The target was a GYD domain-containing protein from Chloroflexota. Its site combined a helical surface with a neighbouring strand, and the binder was a nanobody.

Target sequence: MKHMAILTHGPETCAAAIAEIGDKANSALAQLEVGSEKNGVTIEGFWVDPPGHQFYLLADAPNAHAVSQLTVELQLFHWNTVDIHAVITVEEARSLIAH

Starting nanobody: EVQLVESGGGLVQPGGSLRLSCAASGRTFSITSMAWFRQAPGQEREFVAGILVSDGLTLYADSVRGRFTNSRDNSKNTLYLQMNSLRAEDTAVYYCAAIASSRIRYSSLPGALDYWGQGTLVTVSS

Here is the predicted structure of the unmutated complex.
């Protein structure tokens, strides 16, 4: 099942402003493949919006708990608010309303 | 709407243990995550431990991992923090906080928490 995790921080807690946060961000990128395999998560996209101080992580996972565990293990939670949405494609949504 | 009340703070020697409680009341069904924060004198409020209500997933700051255990009694709407191997740097006012949301949301950032308790003082000193 697809999940969109939206990670939000402030300018004061941004990787660009704080070296320690920059180290956590680099560590998360380095561990992404191993951490996703460990948690049964397939990463379908990982994007940053620098002016918005947000990351967007599209993950295929058995449930939202697997995505939550991943964000914790990658230390993304330590400097972000994490907000997880279960999502479907437009094609899947059409199938739900088909007669 | 949600009220949070901490208890269990006190004076303890280094290496000792203490258990904090946070009783939640009011519209508690909307709570999706709860957390402990602490604030030492002259310091900003910092995340200590958190829990997701739906599945009990526990979240820990690196400084307390392995020493503190976060747990929740769903039937009593009570969050607990078992603090072991206490150190002088653990001295702080400990706050309980919560997020109310329709989906999974959790944060280590104080500004993202919707509800706060009044705090309980923990002093670690010989």
């Amino acid at each position: 099942m697809k999940h969109m995790a939206i990670l939000t921080h402030g300018p004061e807690t941004c990787a660009a402003a704080i070296a320690e946060i920059g180290d956590k961000a680099n560590s998360a990128l380095a561990q992404l493949e191993v951490g996703s395999e460990k948690n049964g998560v397939t990463i379908e996209g990982f994007w940053v919006d620098p002016p918005g101080h947000q990351f967007y992580l599209l993950a295929d996972a058995p449930n939202a708990h697997a995505v939550s565990q991943l964000t914790v293990e990658l230390q993304l939670f330590h400097w972000n608010t994490v907000d997880i949405h279960a999502v479907i494609t437009v094609e899947e949504a059409r199938s739900l309303i088909a007669h | 709407e949600v009220q949070l009340v901490e208890s269990g703070g006190g004076l303890v020697q280094p290496g000792g243990s203490l258990r904090l409680s946070c009783a939640a009341s009011g519209r508690t069904f909307s709570i999706t995550s709860m957390a402990w924060f602490r604030q030492a004198p002259g310091q900003e409020r910092e995340f200590v431990a958190g829990i997701l209500v739906s599945d009990g997933l526990t979240l820990y700051a690196d400084s307390v991992r392995g020493r503190f255990t976060n747990s929740r009694d769903n039937s009593k709407n009570t969050l607990y923090l078992q603090m072991n191997s206490l150190r002088a740097e653990d001295t702080a006012v400990y706050y309980c906080a919560a997020i109310a949301s329709s989906r999974i949301r959790y944060s280590s950032l104080p500004g993202a928490l919707d509800y706060w308790g009044q705090g309980t003082l923990v002093t670690v000193s010989s």

Numbering is sequential along each chain. At the start, the binder's CDR2 loop lay against the target helix spanning His65 to Val72. CDR3 paired with the target strand from Thr81 to His85 and reached the patch from Phe77 to Asn80. All structures and effects on binding here are computed estimates, not measurements.

## Trial 1: position 108

Changing serine 108 to proline in the binder produced predicted binding about equivalent to that of the start, which remained the running best. Proline still rested on target Phe77 and His78 but lacked serine's hydrogen bonds to their backbone, suggesting that the hydroxyl was dispensable.

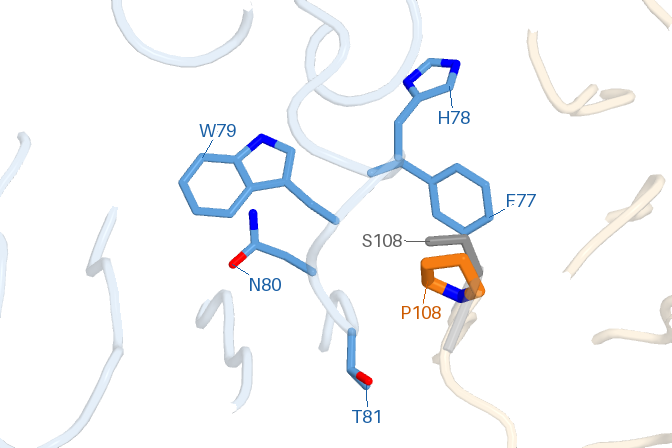
Serine 108 (gray) to proline (orange), with target Phe77, His78 and Trp79 (blue). Only one of the repeated predictions is pictured each time, with dashes for its possible hydrogen bonds; the text follows the consensus of the predictions, so the two can differ.

## Trial 2: position 109

The leucine 109 to isoleucine variant was predicted to bind worse. Leucine had touched target Trp79 and Asn80, whereas isoleucine reached only Asn80, and binder Tyr106 lost contact with target Ile84. Branching near the backbone may have fitted this spot poorly.

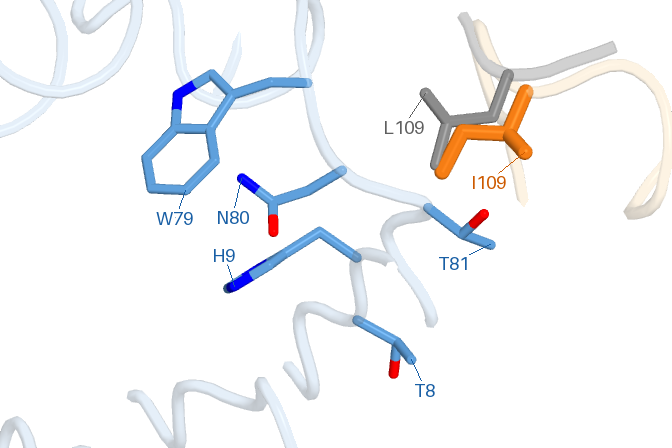
Leucine 109 to isoleucine, beside target Trp79 and Asn80.

## Trial 3: positions 57 and 108

For leucine 57 to isoleucine with serine 108 to alanine, the computed effect on binding was favorable, and the pair became the running best. Ile57 added target His65 and Val72 to leucine's contacts with Ser68 and Gln69. Ala108 left target His78 but made a backbone hydrogen bond with Phe77. Broader helix coverage may have outweighed the loss of salt bridges elsewhere, though neither change was tested alone.

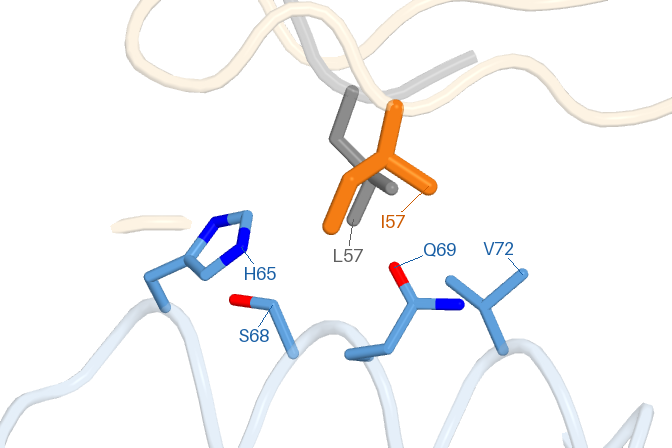
Leucine 57 to isoleucine, with target His65, Ser68, Gln69 and Val72.

## Trial 4: positions 55 and 105

Introducing aspartate 55 to asparagine and arginine 105 to phenylalanine sharply decreased predicted affinity. Asp55 had lain against target His65, and Arg105 against Thr81 and Asp83. The variant could not be placed reliably. An aromatic ring may have been a poor neighbour for acidic Asp83, but either change could have been responsible.

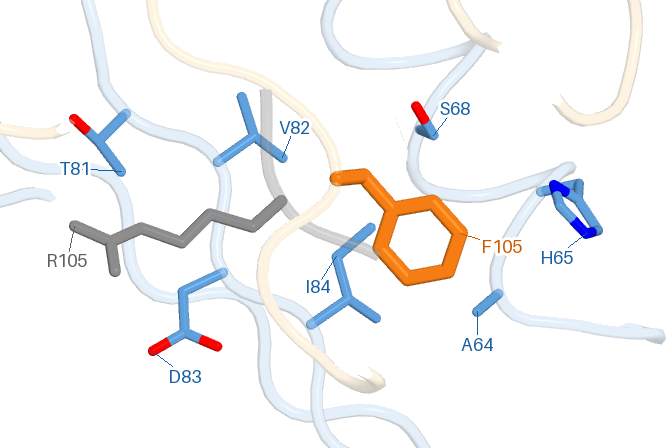
Arginine 105 to phenylalanine, near target Thr81 and Asp83.

## Trial 5: position 105

Modelling suggested that arginine 105 to lysine left affinity higher than before, and the change was kept. Lysine retained the positive charge and the contacts with target Thr81 and Asp83, while binder Ile57 lost touch with target Ser68. These contacts did not explain the gain.

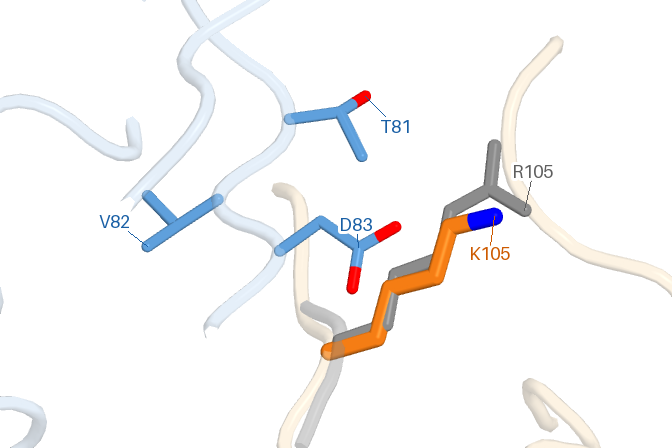
Arginine 105 to lysine, with target Thr81, Val82 and Asp83.

## Trial 6: positions 109 and 112

Following leucine 109 to histidine and alanine 112 to asparagine, the target was expected to be bound less well than by the running best. His109 hydrogen-bonded to the backbone of target Trp79 but left Asn80, and Asn112 traded packing against target Thr81 for a hydrogen bond. Binder Ala108 lost its backbone bond to target Phe77. The new polar contacts apparently did not repay these losses.

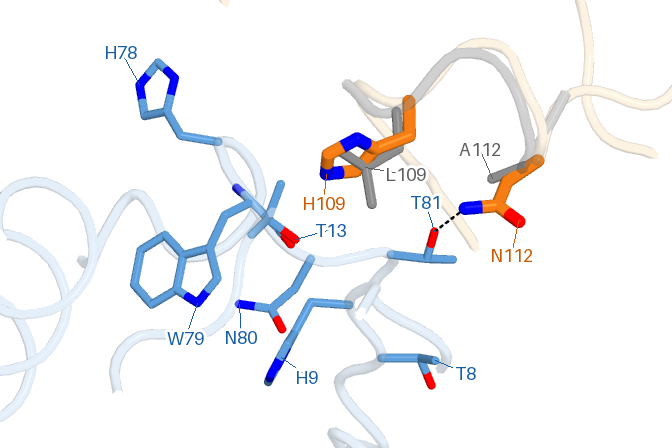
Leucine 109 to histidine and alanine 112 to asparagine, near target Trp79, Asn80 and Thr81.

## Trial 7: position 109

Leucine 109 to lysine produced predicted binding about equal to the running best and was not kept. Like isoleucine, lysine held target Asn80 and gave up Trp79, so losing Trp79 was unlikely to explain trial 2 by itself. Its flexible, unbranched chain may have been easier to accommodate.

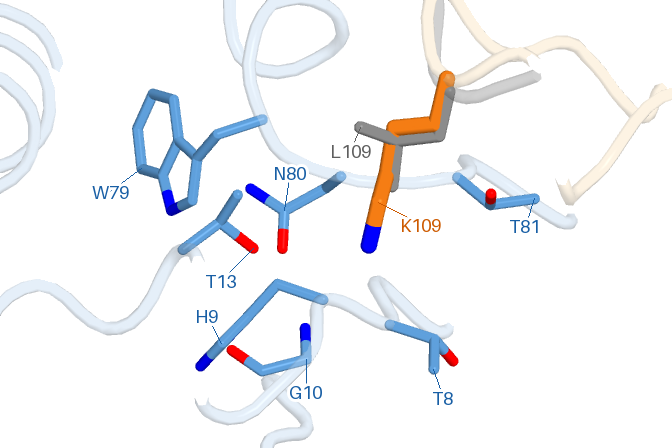
Leucine 109 to lysine, with target Thr13, Trp79 and Asn80.

## Trial 8: position 112

The alanine 112 to proline variant was predicted to bind far worse. Alanine had sat against target Thr81, but with proline no dependable arrangement of the complex emerged. Proline restricts the backbone and lacks an amide hydrogen, so it may have distorted CDR3.

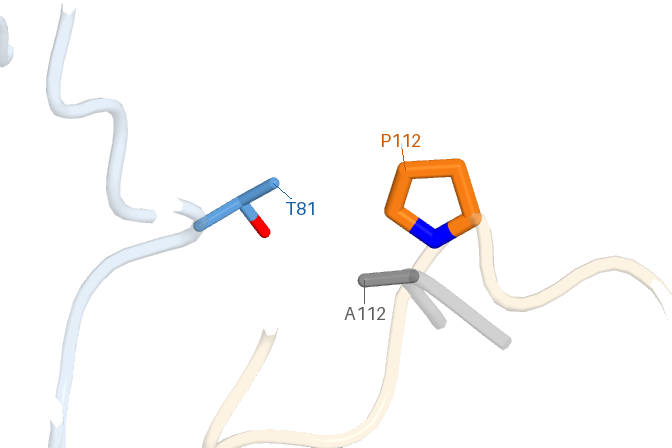
Alanine 112 to proline, beside target Thr81.

## Trial 9: position 104

The computed effect of isoleucine 104 to leucine was unfavorable. Leucine kept the backbone pairing with target Ile84 and the contacts with Ala64, Ser68 and Ile84, but lost His65. Binder Tyr106 also moved a hydrogen bond from the backbone of target Val72 to that of Ser68. Isoleucine's shape probably fitted better between helix and strand.

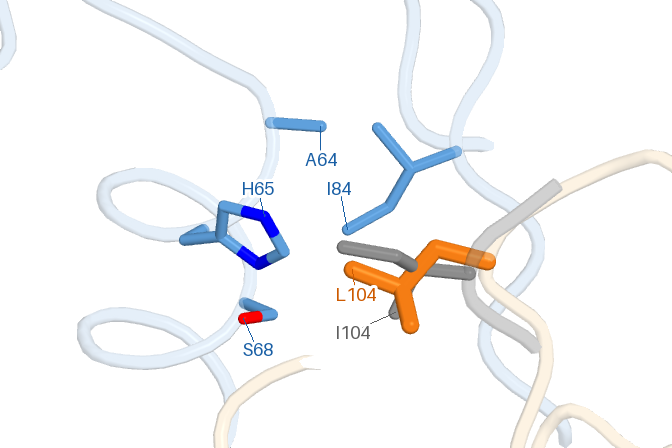
Isoleucine 104 to leucine, among target Ala64, His65, Ser68 and Ile84.

## Trial 10: position 59

Changing leucine 59 to isoleucine decreased modelled affinity. Both side chains touched target Val72 and Phe77, but binder Tyr106 and Ala108 lost their hydrogen bonds to those residues' backbones, with Tyr106 turning to Ser68. The altered branching may have nudged the adjacent CDR3.

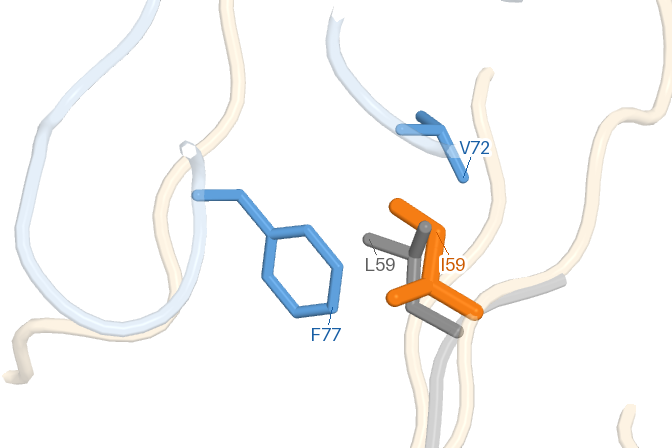
Leucine 59 to isoleucine, against target Val72 and Phe77.

## Trial 11: position 106

Modelling indicated that tyrosine 106 to glycine left affinity far lower than before. The tyrosine had nestled among target Val72, Phe77 and Val82 while hydrogen-bonding to Thr71 and the Val72 backbone. Glycine retained only the backbone pairing with Val82, presumably leaving a hydrophobic pocket empty and the loop more mobile.

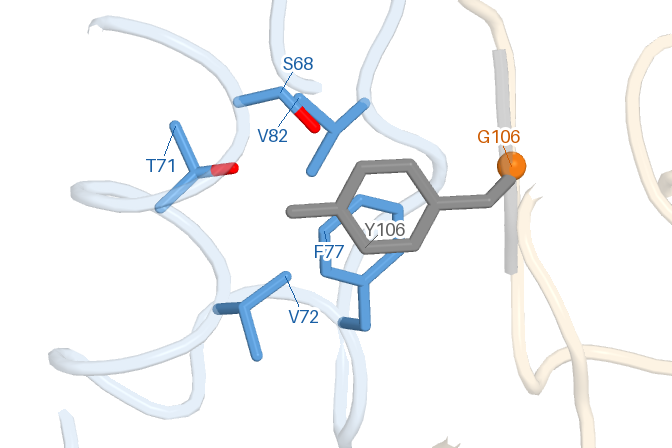
Tyrosine 106 to glycine, with target Thr71, Val72, Phe77 and Val82.

## Trial 12: position 55

After aspartate 55 to serine, the target was expected to be bound better than by the running best, and the change was carried forward. Serine stayed against target His65 without aspartate's hydrogen bonds to His65 and Ser68, and binder Ile57 regained target Ser68. A small neutral residue may have cost less to strip of water than a carboxylate.

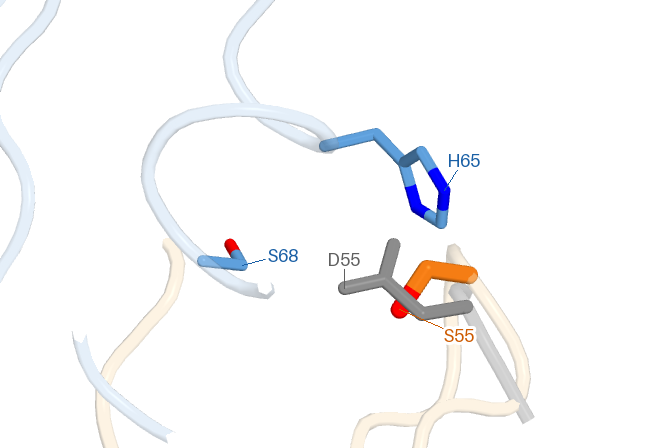
Aspartate 55 to serine, beside target His65 and Ser68.

## Trial 13: positions 103 and 107

Arginine 103 to asparagine with serine 107 to isoleucine produced much looser predicted binding than the running best. Arg103 had formed a salt bridge with target Asp83 and a hydrogen bond with His85, while Ser107 had hydrogen-bonded to target Thr81 and the Asn80 backbone. The variant's placement was uncertain, and removing the charge, the hydroxyl or both could have been the cause.

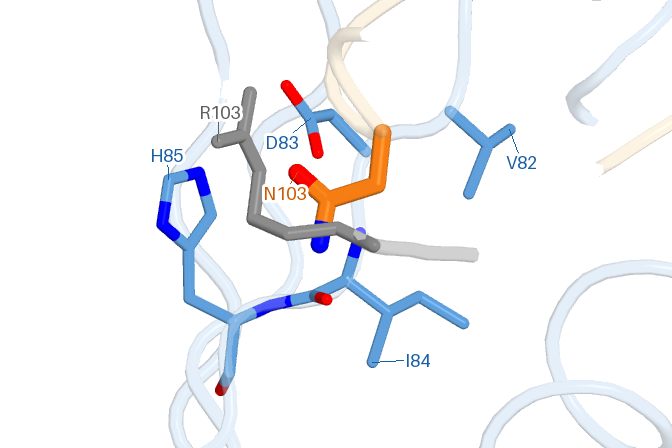
Arginine 103 to asparagine, overlaid on the earlier pose, with target Asp83 and His85.

## Trial 14: positions 107 and 108

The variant with serine 107 to methionine and alanine 108 to phenylalanine was predicted to bind far worse. The small originals had sat close enough to hydrogen-bond with the target backbone at Asn80 and Phe77. Bulkier replacements plausibly lacked room, although there was no trustworthy complex to inspect.

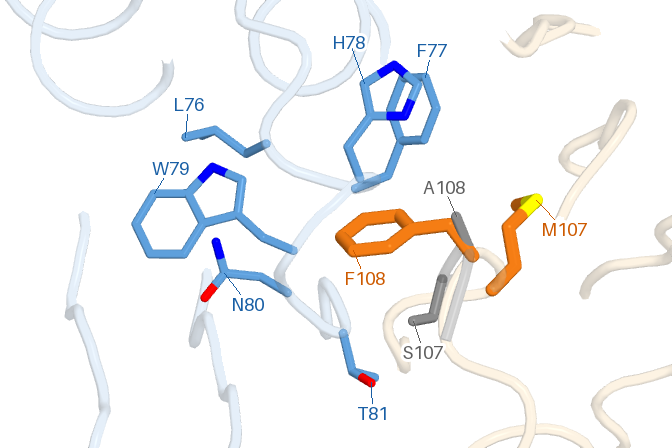
Serine 107 to methionine and alanine 108 to phenylalanine, overlaid on the earlier pose, with target Phe77, Asn80 and Thr81.

## Trial 15: positions 59 and 109

For leucine 59 to asparagine with leucine 109 to aspartate, the computed effect was strongly unfavorable. The binder shifted, and Asn59 exchanged target Val72 for His78 while keeping Phe77. Asp109 left target Trp79 and Asn80 and only grazed Thr81. Short polar side chains probably could not replace the leucines' nonpolar surface, though their separate effects were unknown.

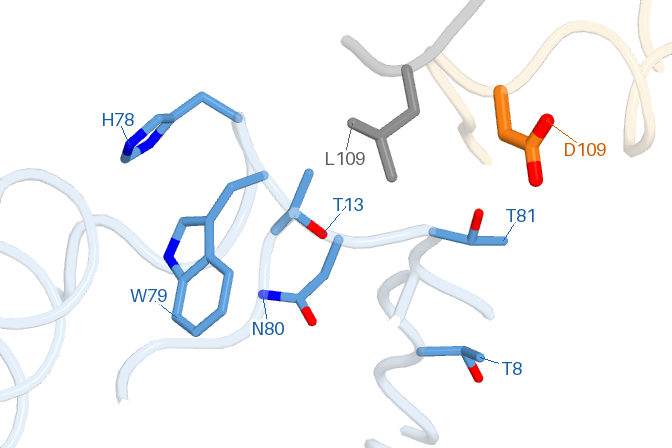
Leucine 109 to aspartate, near target Trp79, Asn80 and Thr81.

## Trial 16: position 52

Changing leucine 52 to phenylalanine greatly decreased predicted affinity. Leucine had only brushed target Ser68, whereas the ring pressed against Ser68 and Val72. Binder Ile57 lost both of those contacts, and Ser107 lost its hydrogen bond to target Asn80. The ring seemed to crowd an already occupied surface.

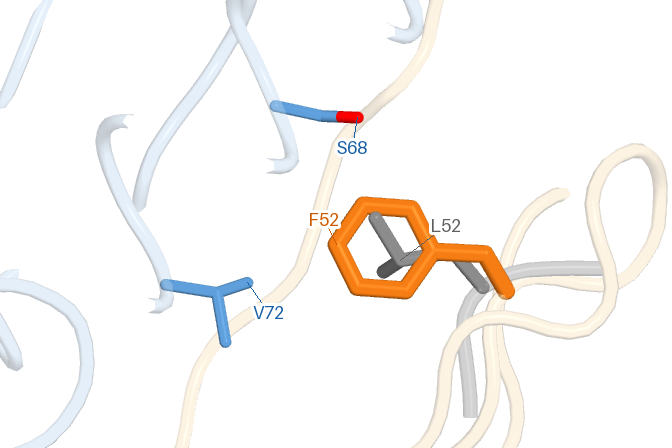
Leucine 52 to phenylalanine, with target Ser68 and Val72.

## The resulting design

The best design came from trial 12 and was predicted to bind far better than the start. It carried aspartate 55 to serine, leucine 57 to isoleucine, arginine 105 to lysine and serine 108 to alanine.

Final sequence: EVQLVESGGGLVQPGGSLRLSCAASGRTFSITSMAWFRQAPGQEREFVAGILVSSGITLYADSVRGRFTNSRDNSKNTLYLQMNSLRAEDTAVYYCAAIASSRIKYSALPGALDYWGQGTLVTVSS

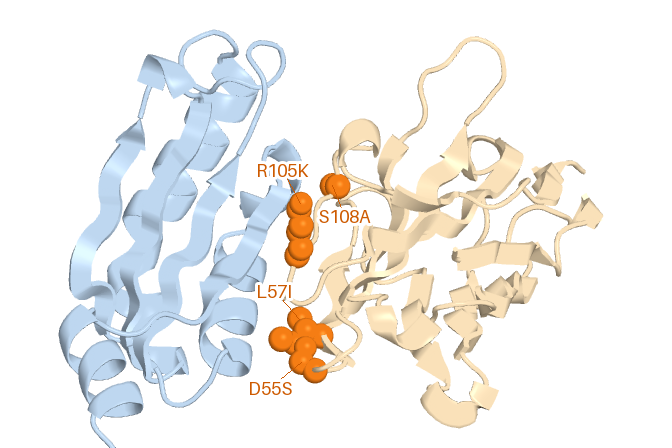
The final complex, with the target pale blue, the binder pale orange and the changed side chains as orange spheres.

The predictions favored a binder whose CDR3 paired with the target strand through Ile104 and Tyr106, with the tyrosine ring set among target Val72, Phe77 and Val82. Positive side chains faced target Asp83, with arginine at binder position 103 and preferably lysine at 105. Small residues appeared to suit 107, 108 and 112, while 109 accepted leucine or lysine. Along the target helix, the favored CDR2 had a small neutral serine at 55 and nonpolar Ile57 and Leu59.

The predictions argued against removing the binder's ring at 106, adding one at 52, placing proline at 112, or interchanging leucine and isoleucine at 59, 104 or 109. On the weaker evidence of paired changes, they also disfavored bulk at 107 and 108 and short polar side chains at 59 and 109.